The target is a putative PIN-family toxin component of a toxin-antitoxin system from Piscirickettsiaceae, shown here as what may be one domain of the protein: MKIVCDTNVWLSALTSNQGASHVLVKWLFEQSSQLHCVSTPFIMELEDVLLRPKNRERMPQFLEQDLRRFIDDICCISNHQPIYFLWRPLIKDPKDDMVLELAVNAQADYLITFNIQDFKAIEGKFNFTLCTPKAFLQQQGVLK

The starting design is a 75-residue minibinder: MSEELRRLLRAIAKIVERRGDPELRREFRDFIAAAEGASDEELKRELSRVIRILERIGGIAPYILRSILEAYMKQ

In silico complex, binder last:
């Protein structure tokens, strides 16, 4: 099984320990398999999102070095997907389109995001299942 | 020792290897040796050493793994 979690799913996991995103990240770190997929553009966007001052204010317990180490740890538990082909944008928001590109290139089974509406128009076009963190965990039997 | 705990300890071992200083890596090896053949009560005491190792490493991934281990110890 291969999954892609949107960068805001990772951010949400660090800003709240009570939500489905936090449970999902804990579940991913427990897995010995590299289920999550990343690409170089994805890692760059994730770094930008986590180090953004507005977002750092929501995570005052974490220093910049803590966040950079965490990005390295995400890479270690993830399958890195090189992007070999020219991608023509399908989604207006470039950040969401980059996540779509990764999910398609990796042949992911799931694209996990809060932005269901932004991806809804293209869901039937590709083989992945689009869902929220909560819905994914329910399907895996992690949440009821 | 349950298979769930073995998986968790393998994940913790990777973090200790990557982020732990030589003292912390030695302490984790000492934990592995002490945990072999330990009673349930002895294992709970030894798992507290792993909690302290993760606290001393610090950072987000050790914090996550510590949270999981603490939940396991409450069972």
């Amino acid at each position: 099984m291969k999954i892609v979690c949107d960068t805001n799913v990772w951010l949400s996991a660090l800003t709240s320990n009570q939500g489905a995103s936090h449970v999902l990240v804990k579940w991913l770190f427990e897995q010995s398999s590299q289920l999550h997929c990343v690409s170089t553009p994805f890692i760059m966007e994730l770094e930008d999102v986590l180090l953004r001052p507005k977002n750092r204010e929501r995570m005052p317990q974490f220093l910049e070095q803590d966040l950079r180490r965490f990005i390295d740890d995400i890479c270690c538990i993830s399958n890195h997907q090189p992007i070999y082909f020219l991608w023509r944008p399908l989604i207006k928001d470039p950040k969401d389109d980059m996540v779509l590109e990764l999910a398609v290139n990796a042949q992911a089974d799931y694209l996990i995001t809060f932005n269901i509406q932004d991806f809804k128009a293209i869901e039937g076009k590709f083989n992945f299942t689009l869902c929220t963190p909560k819905a994914f965990l329910q399907q895996q039997g992690v949440l009821k | 020792m349950s298979e769930e705990l073995r998986r968790l300890l393998r994940a913790i071992a990777k973090i200790v290897e990557r982020r732990g200083d030589p003292e912390l890596r030695r302490e984790f090896r000492d934990f592995i040796a002490a945990a072999e053949g330990a009673s349930d009560e002895e294992l709970k005491r030894e798992l507290s050493r792993v909690i302290r190792i993760l606290e001393r490493i610090g950072g987000i991934a050790p914090y996550i793994l510590r949270s999981i281990l603490e939940a396991y110890m409450k069972q």

The site on the target is mostly helical. It has a hydrophobic surface, including L14, F29, L67 and F70, with K26 and E30 along one side and R69, D72, D73 and C76 along another. The binder's helix 4 lies across the hydrophobic surface, while its helix 1 reaches the aspartates. All the structures and binding outcomes that follow are computed, and none has been measured. Each mutant is made from the running best and compared with it, beginning with the starting design.

The first mutation is I64->F, in helix 4, where the isoleucine rests against the target's K26, F29 and F70. Predicted binding is essentially unchanged. The ring keeps K26 and F70 and reaches L14, H22 and V25, but gives up F29. It seems to trade one hydrophobic fit for another of similar worth, and I64 stays.

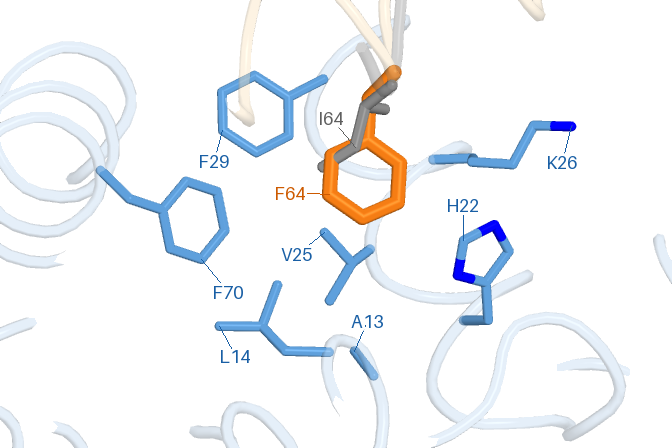
I64->F among the target's L14, H22, V25, K26, F29 and F70, with the old side chain gray, the new one orange and target residues blue. Each close-up shows one of several predicted models, with close polar atoms joined by dashes; some don't hold up in repeat predictions, and the text doesn't count them.

R18->I changes a helix 1 arginine that forms a salt bridge with the target's D73 and touches C76. Predicted binding is reduced, and the mutant cannot be placed reliably on the target. A branched hydrocarbon is probably a poor neighbor for this acidic patch, since it can offer neither a charge nor a hydrogen bond.

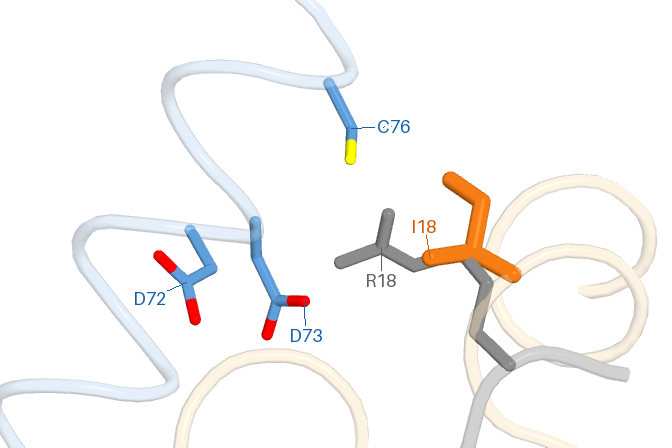
R18->I beside the target's D72, D73 and C76.

In helix 4, A61 sits against the target's F29 and D73. With A61->D, predicted binding is weaker. No dependable arrangement of the complex emerges, so the explanation rests on chemistry: a carboxylate here would be crowded against an aromatic ring and repelled by another aspartate.

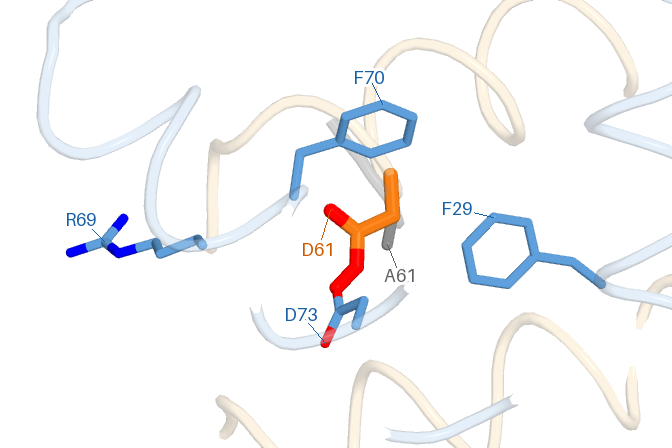
A61->D with the target's F29, R69, F70 and D73.

L65->K replaces a helix 4 leucine whose partner is the target's F29. This lowers predicted binding and leaves the binder's position uncertain. Lysine is long enough to reach the ring, but its flexible chain and charged tip probably make a poorer cover for it than leucine does.

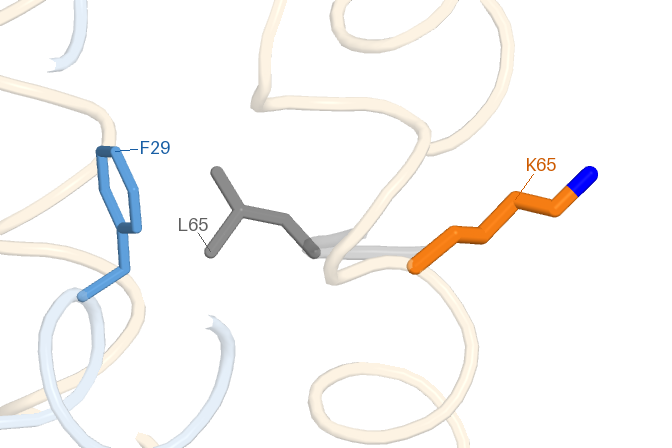
L65->K next to the target's F29.

R18->H returns to the arginine that pairs with the target's D73 and leans on C76. Predicted binding stays about the same. Histidine keeps the C76 contact without the salt bridge, while the binder's R10 now touches the target's S32 and its K14 hydrogen-bonds to the S32 backbone. Those gains may offset the loss, which suggests that the salt bridge is replaceable. The running best keeps R18.

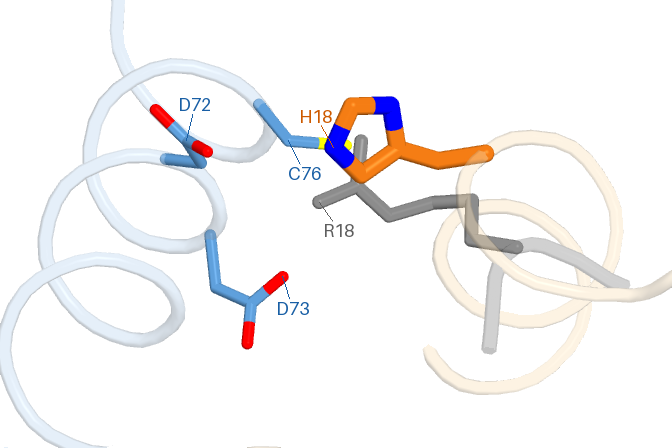
R18->H near the target's D72, D73 and C76.

L65->V puts a smaller hydrophobic residue in place of the leucine lying on the target's F29. Predicted binding is reduced, with no trustworthy model of the complex. Valine is shorter and less comfortable in a helix. Taken with the lysine mutant, this suggests that the position needs both reach and nonpolar character.

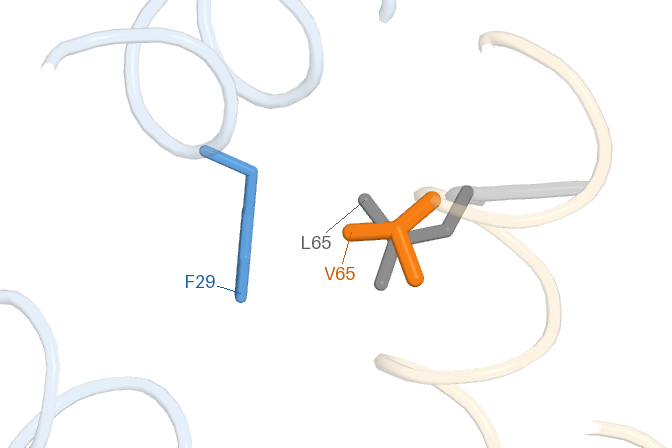
L65->V facing the target's F29.

The binder's R19, in helix 1, lies along the target's R69, hydrogen-bonds to its backbone, and forms salt bridges with D72 and D73. R19->K gives weaker predicted binding, and the way the mutant docks is unclear. Positive charge alone is evidently not enough. Lysine lacks arginine's broad, flat end group, which may matter for lying against R69 while donating a hydrogen bond.

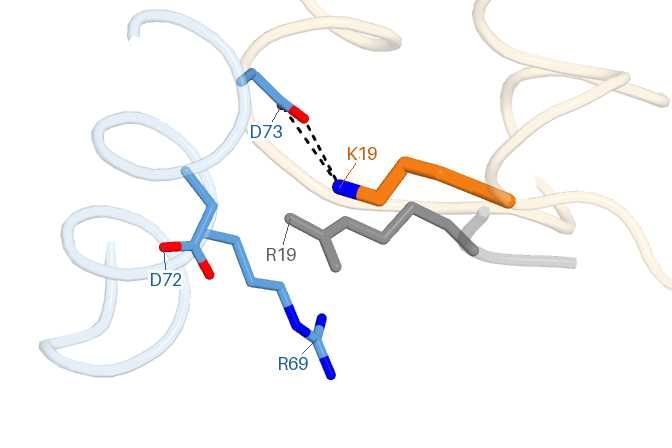
R19->K with the target's R69, D72 and D73.

I68->M alters a helix 4 residue that touches the target's K26 and E30. There is no real change in predicted binding. Methionine meets the same partners, probably through the hydrocarbon parts of their side chains. The binder's E4 also ends up near the like-charged E30 of the target, with no evident net cost. I68 is retained.

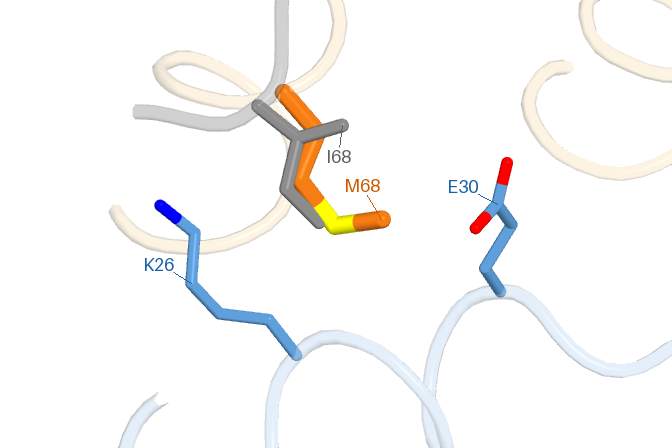
I68->M alongside the target's K26 and E30.

R19->W replaces the arginine that engages the target's R69, D72 and D73. Predicted binding is greatly improved, and this mutant becomes the running best. Tryptophan rests against R69 and D72 and hydrogen-bonds to D73, although the salt bridges and the backbone hydrogen bond are gone. The indole offers a wide, rigid face and an NH donor, and it removes a positive charge from beside R69. Across arginine, lysine and tryptophan, a flat group that can donate a hydrogen bond seems to matter more than charge.

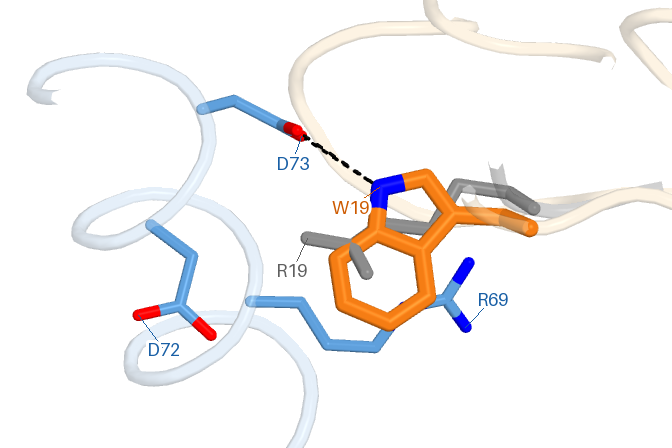
R19->W beside the target's R69, D72 and D73.

With W19 in place, the binder's R18 still bridges to the target's D73 and touches C76. R18->K makes predicted binding much weaker. Yet lysine keeps both interactions and adds a hydrogen bond to the backbone of the target's D72. The contacts do not explain the drop, so a well-connected side chain is no guarantee of a better design.

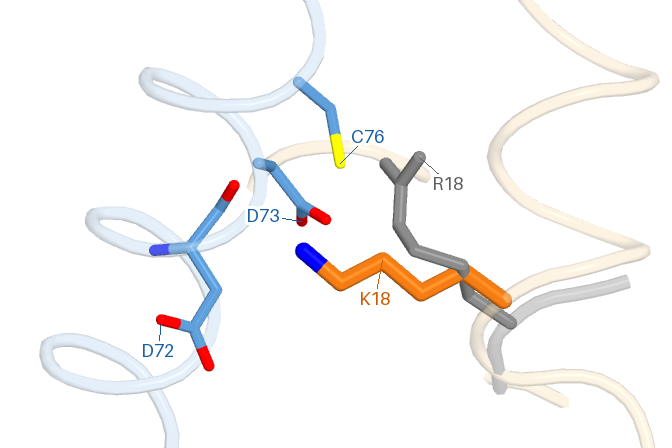
R18->K with the target's D72, D73 and C76.

I60, in helix 4, nestles among the target's L14, F62, D66, L67 and F70. After I60->Y, predicted binding falls sharply and the complex can no longer be modelled with confidence. This largely hydrophobic pocket probably has too little room for a tyrosine ring, and burying the hydroxyl could add to the cost.

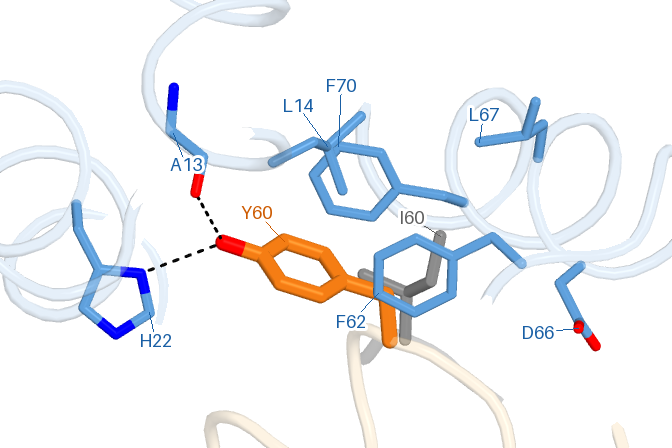
I60->Y among the target's L14, F62, D66, L67 and F70.

A71->D changes an alanine farther along helix 4 that has no consistent contact with the target. Predicted binding is stronger, and D71 joins W19 in the running best. The aspartate forms a salt bridge with the target's K26. Unlike position 61, this position offers a carboxylate an opposite charge at the edge of the interface, so it can probably add an interaction without disturbing the hydrophobic center.

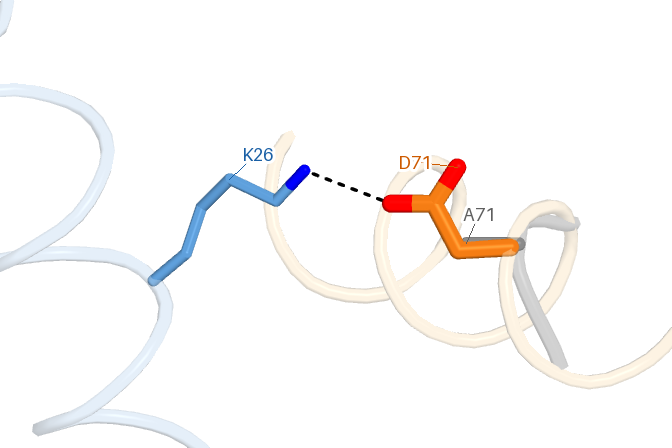
A71->D near the target's K26.

In helix 1, A11 only grazes the target's F29. A11->N improves predicted binding and is carried forward with W19 and D71. Asparagine hydrogen-bonds to the backbone of the target's F29 and Q31 and touches I77. Its neighbors adjust too: the binder's R7 bonds to the E30 backbone and rests on Q31, and its K14 bonds to S33, while R18 loses its salt bridge to D73. A small amide suits exposed backbone where a target helix ends, and it likely helps anchor this part of the binder.

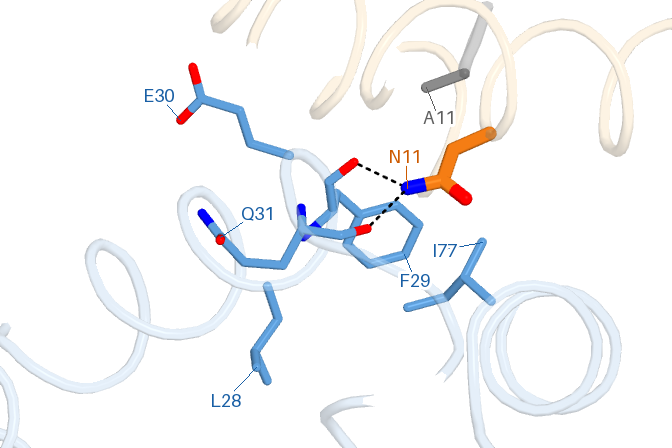
A11->N with the target's L28, F29, E30, Q31 and I77.

R18->K is now tried in the new running best, where the arginine touches the target's D72 and C76 and forms its salt bridge with D72. This time predicted binding is about unchanged, although lysine keeps only the C76 contact. The same mutation was very costly earlier, so its effect depends on the rest of the design. Perhaps the interactions added since then make position 18 less critical. R18 stays.

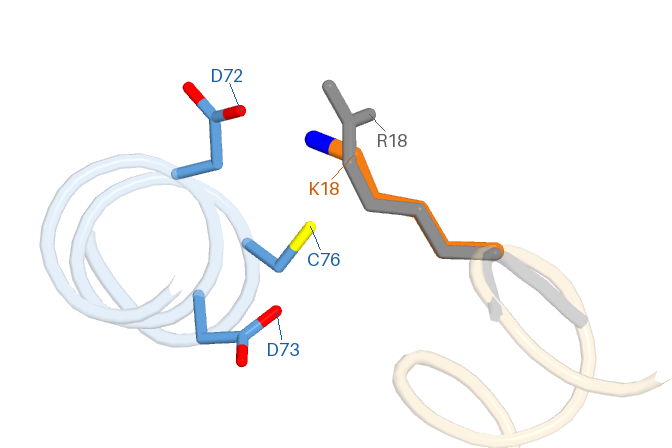
R18->K in the design carrying N11, W19 and D71, beside the target's D72, D73 and C76.

The binder's I68 now contacts the target's F29 as well as K26 and E30. I68->T reduces predicted binding. Threonine holds only E30, and in helix 1, R18 loses its close fit against D72 and C76 while K14 picks up C76. Since methionine was tolerated earlier, the likely requirement is a nonpolar side chain long enough to reach across to K26.

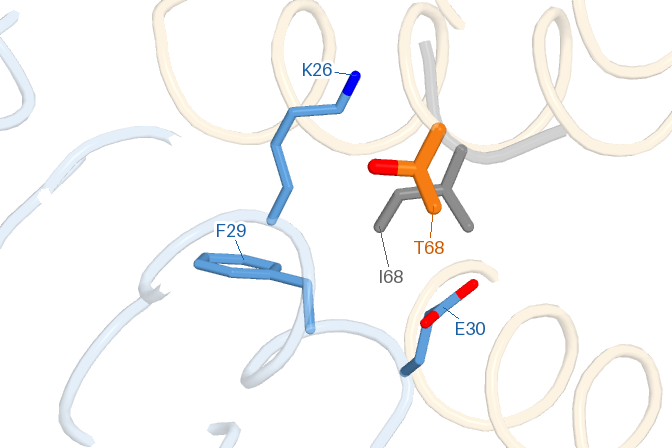
I68->T with the target's K26, F29 and E30.

K14->G removes a helix 1 side chain that hydrogen-bonds to the target's S33. Predicted binding holds roughly steady. Glycine makes no lasting contact, and nearby binder residues rearrange: R18 switches its salt bridge from the target's D72 to D73, W19 touches D72, and N11 leaves I77. The bond to S33 appears dispensable, but with nothing gained, K14 remains.

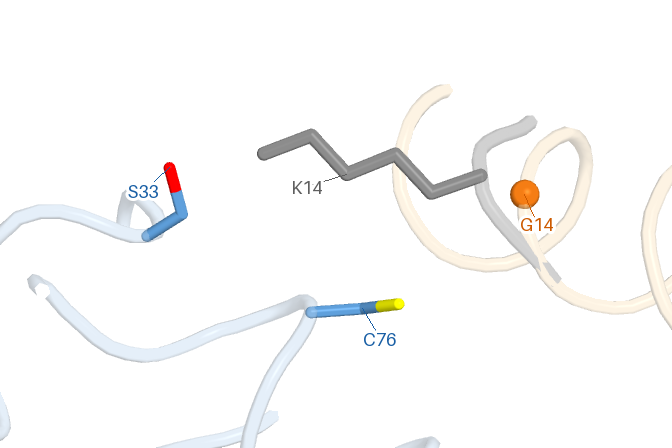
K14->G near the target's S33 and C76.

N11->Y replaces the asparagine that bonds to the backbone of the target's F29 and Q31 and touches I77. Predicted binding is far weaker. Tyrosine lies against F29 and I77 but makes neither backbone hydrogen bond, and the binder also loses the links from K14 to S33 and from R18 to D72. The bulky ring may nudge helix 1 out of position. Alanine, asparagine and tyrosine together suggest that this spot wants something small, ideally able to bond to the backbone.

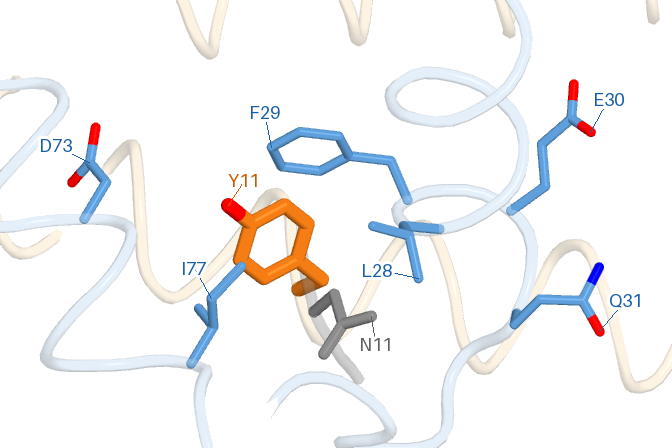
N11->Y with the target's F29, E30, Q31 and I77.

I60->L swaps in an isomer for the isoleucine seated among the target's L14, F62, D66, L67 and F70. The result is reduced predicted binding. Leucine still meets L14, F62 and F70 but misses D66 and L67, and the binder's R18 comes away from C76. Size and hydrophobicity hardly differ, so the pocket probably selects for shape, which also fits the tyrosine result.

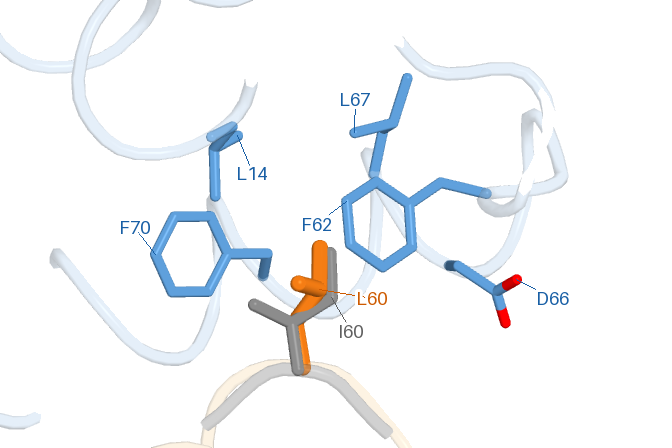
I60->L among the target's L14, F62, D66, L67 and F70.

R18->E reverses the charge of the residue that pairs with the target's D72 and rests on C76. Predicted binding is weaker, and the glutamate finds no stable partner on the target. Repulsion from D72 and D73 is the likely cause, and the running best keeps its arginine.

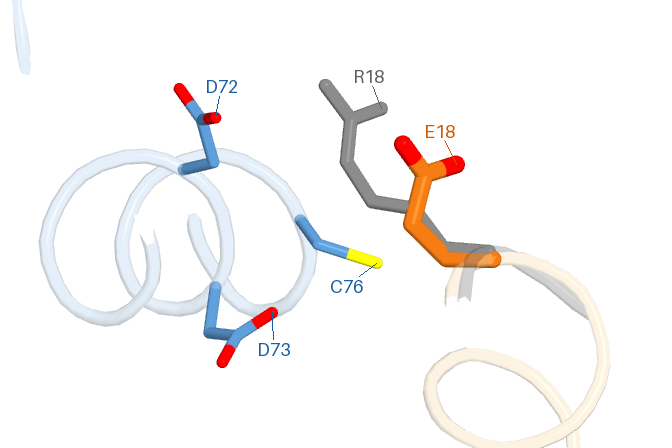
R18->E facing the target's D72, D73 and C76.

The best design overall carries A11->N/R19->W/A71->D. Its predicted binding is much stronger than that of the starting design, and its interface is modelled with confidence. Its sequence is: MSEELRRLLRNIAKIVERWGDPELRREFRDFIAAAEGASDEELKRELSRVIRILERIGGIAPYILRSILEDYMKQ

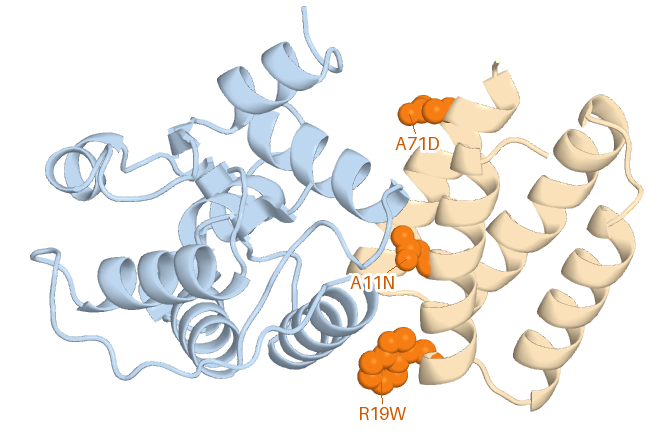
The whole final complex, with the target pale blue, the binder pale orange and the side chains that differ from the start as orange spheres.

Against this target, the predictions favor a closely fitted hydrophobic face on the binder's helix 4. Isoleucine at 60 suits the pocket formed by the target's L14, F62, L67 and F70. Alanine at 61 and leucine at 65 cover the target's F29. Positions 64 and 68 allow some choice among sizeable nonpolar residues, with phenylalanine tolerated at 64 and methionine at 68. At the edge, aspartate at 71 pairs with the target's K26.

On helix 1, the predictions favor tryptophan at 19, whose flat face meets the target's R69 and whose NH can bond to D73, and asparagine at 11, which bonds to the backbone of F29 and Q31. Arginine is the most dependable choice at 18, beside the target's aspartates, where histidine was tolerated and lysine depended on the background. The side chain at 14 seems to matter little.

The changes to avoid, by these predictions, are tyrosine at 11 or 60, even the modest reshaping to leucine at 60, a negative charge at 18 or 61, isoleucine at 18, lysine at 19 or 65, and shorter side chains at 65 or 68.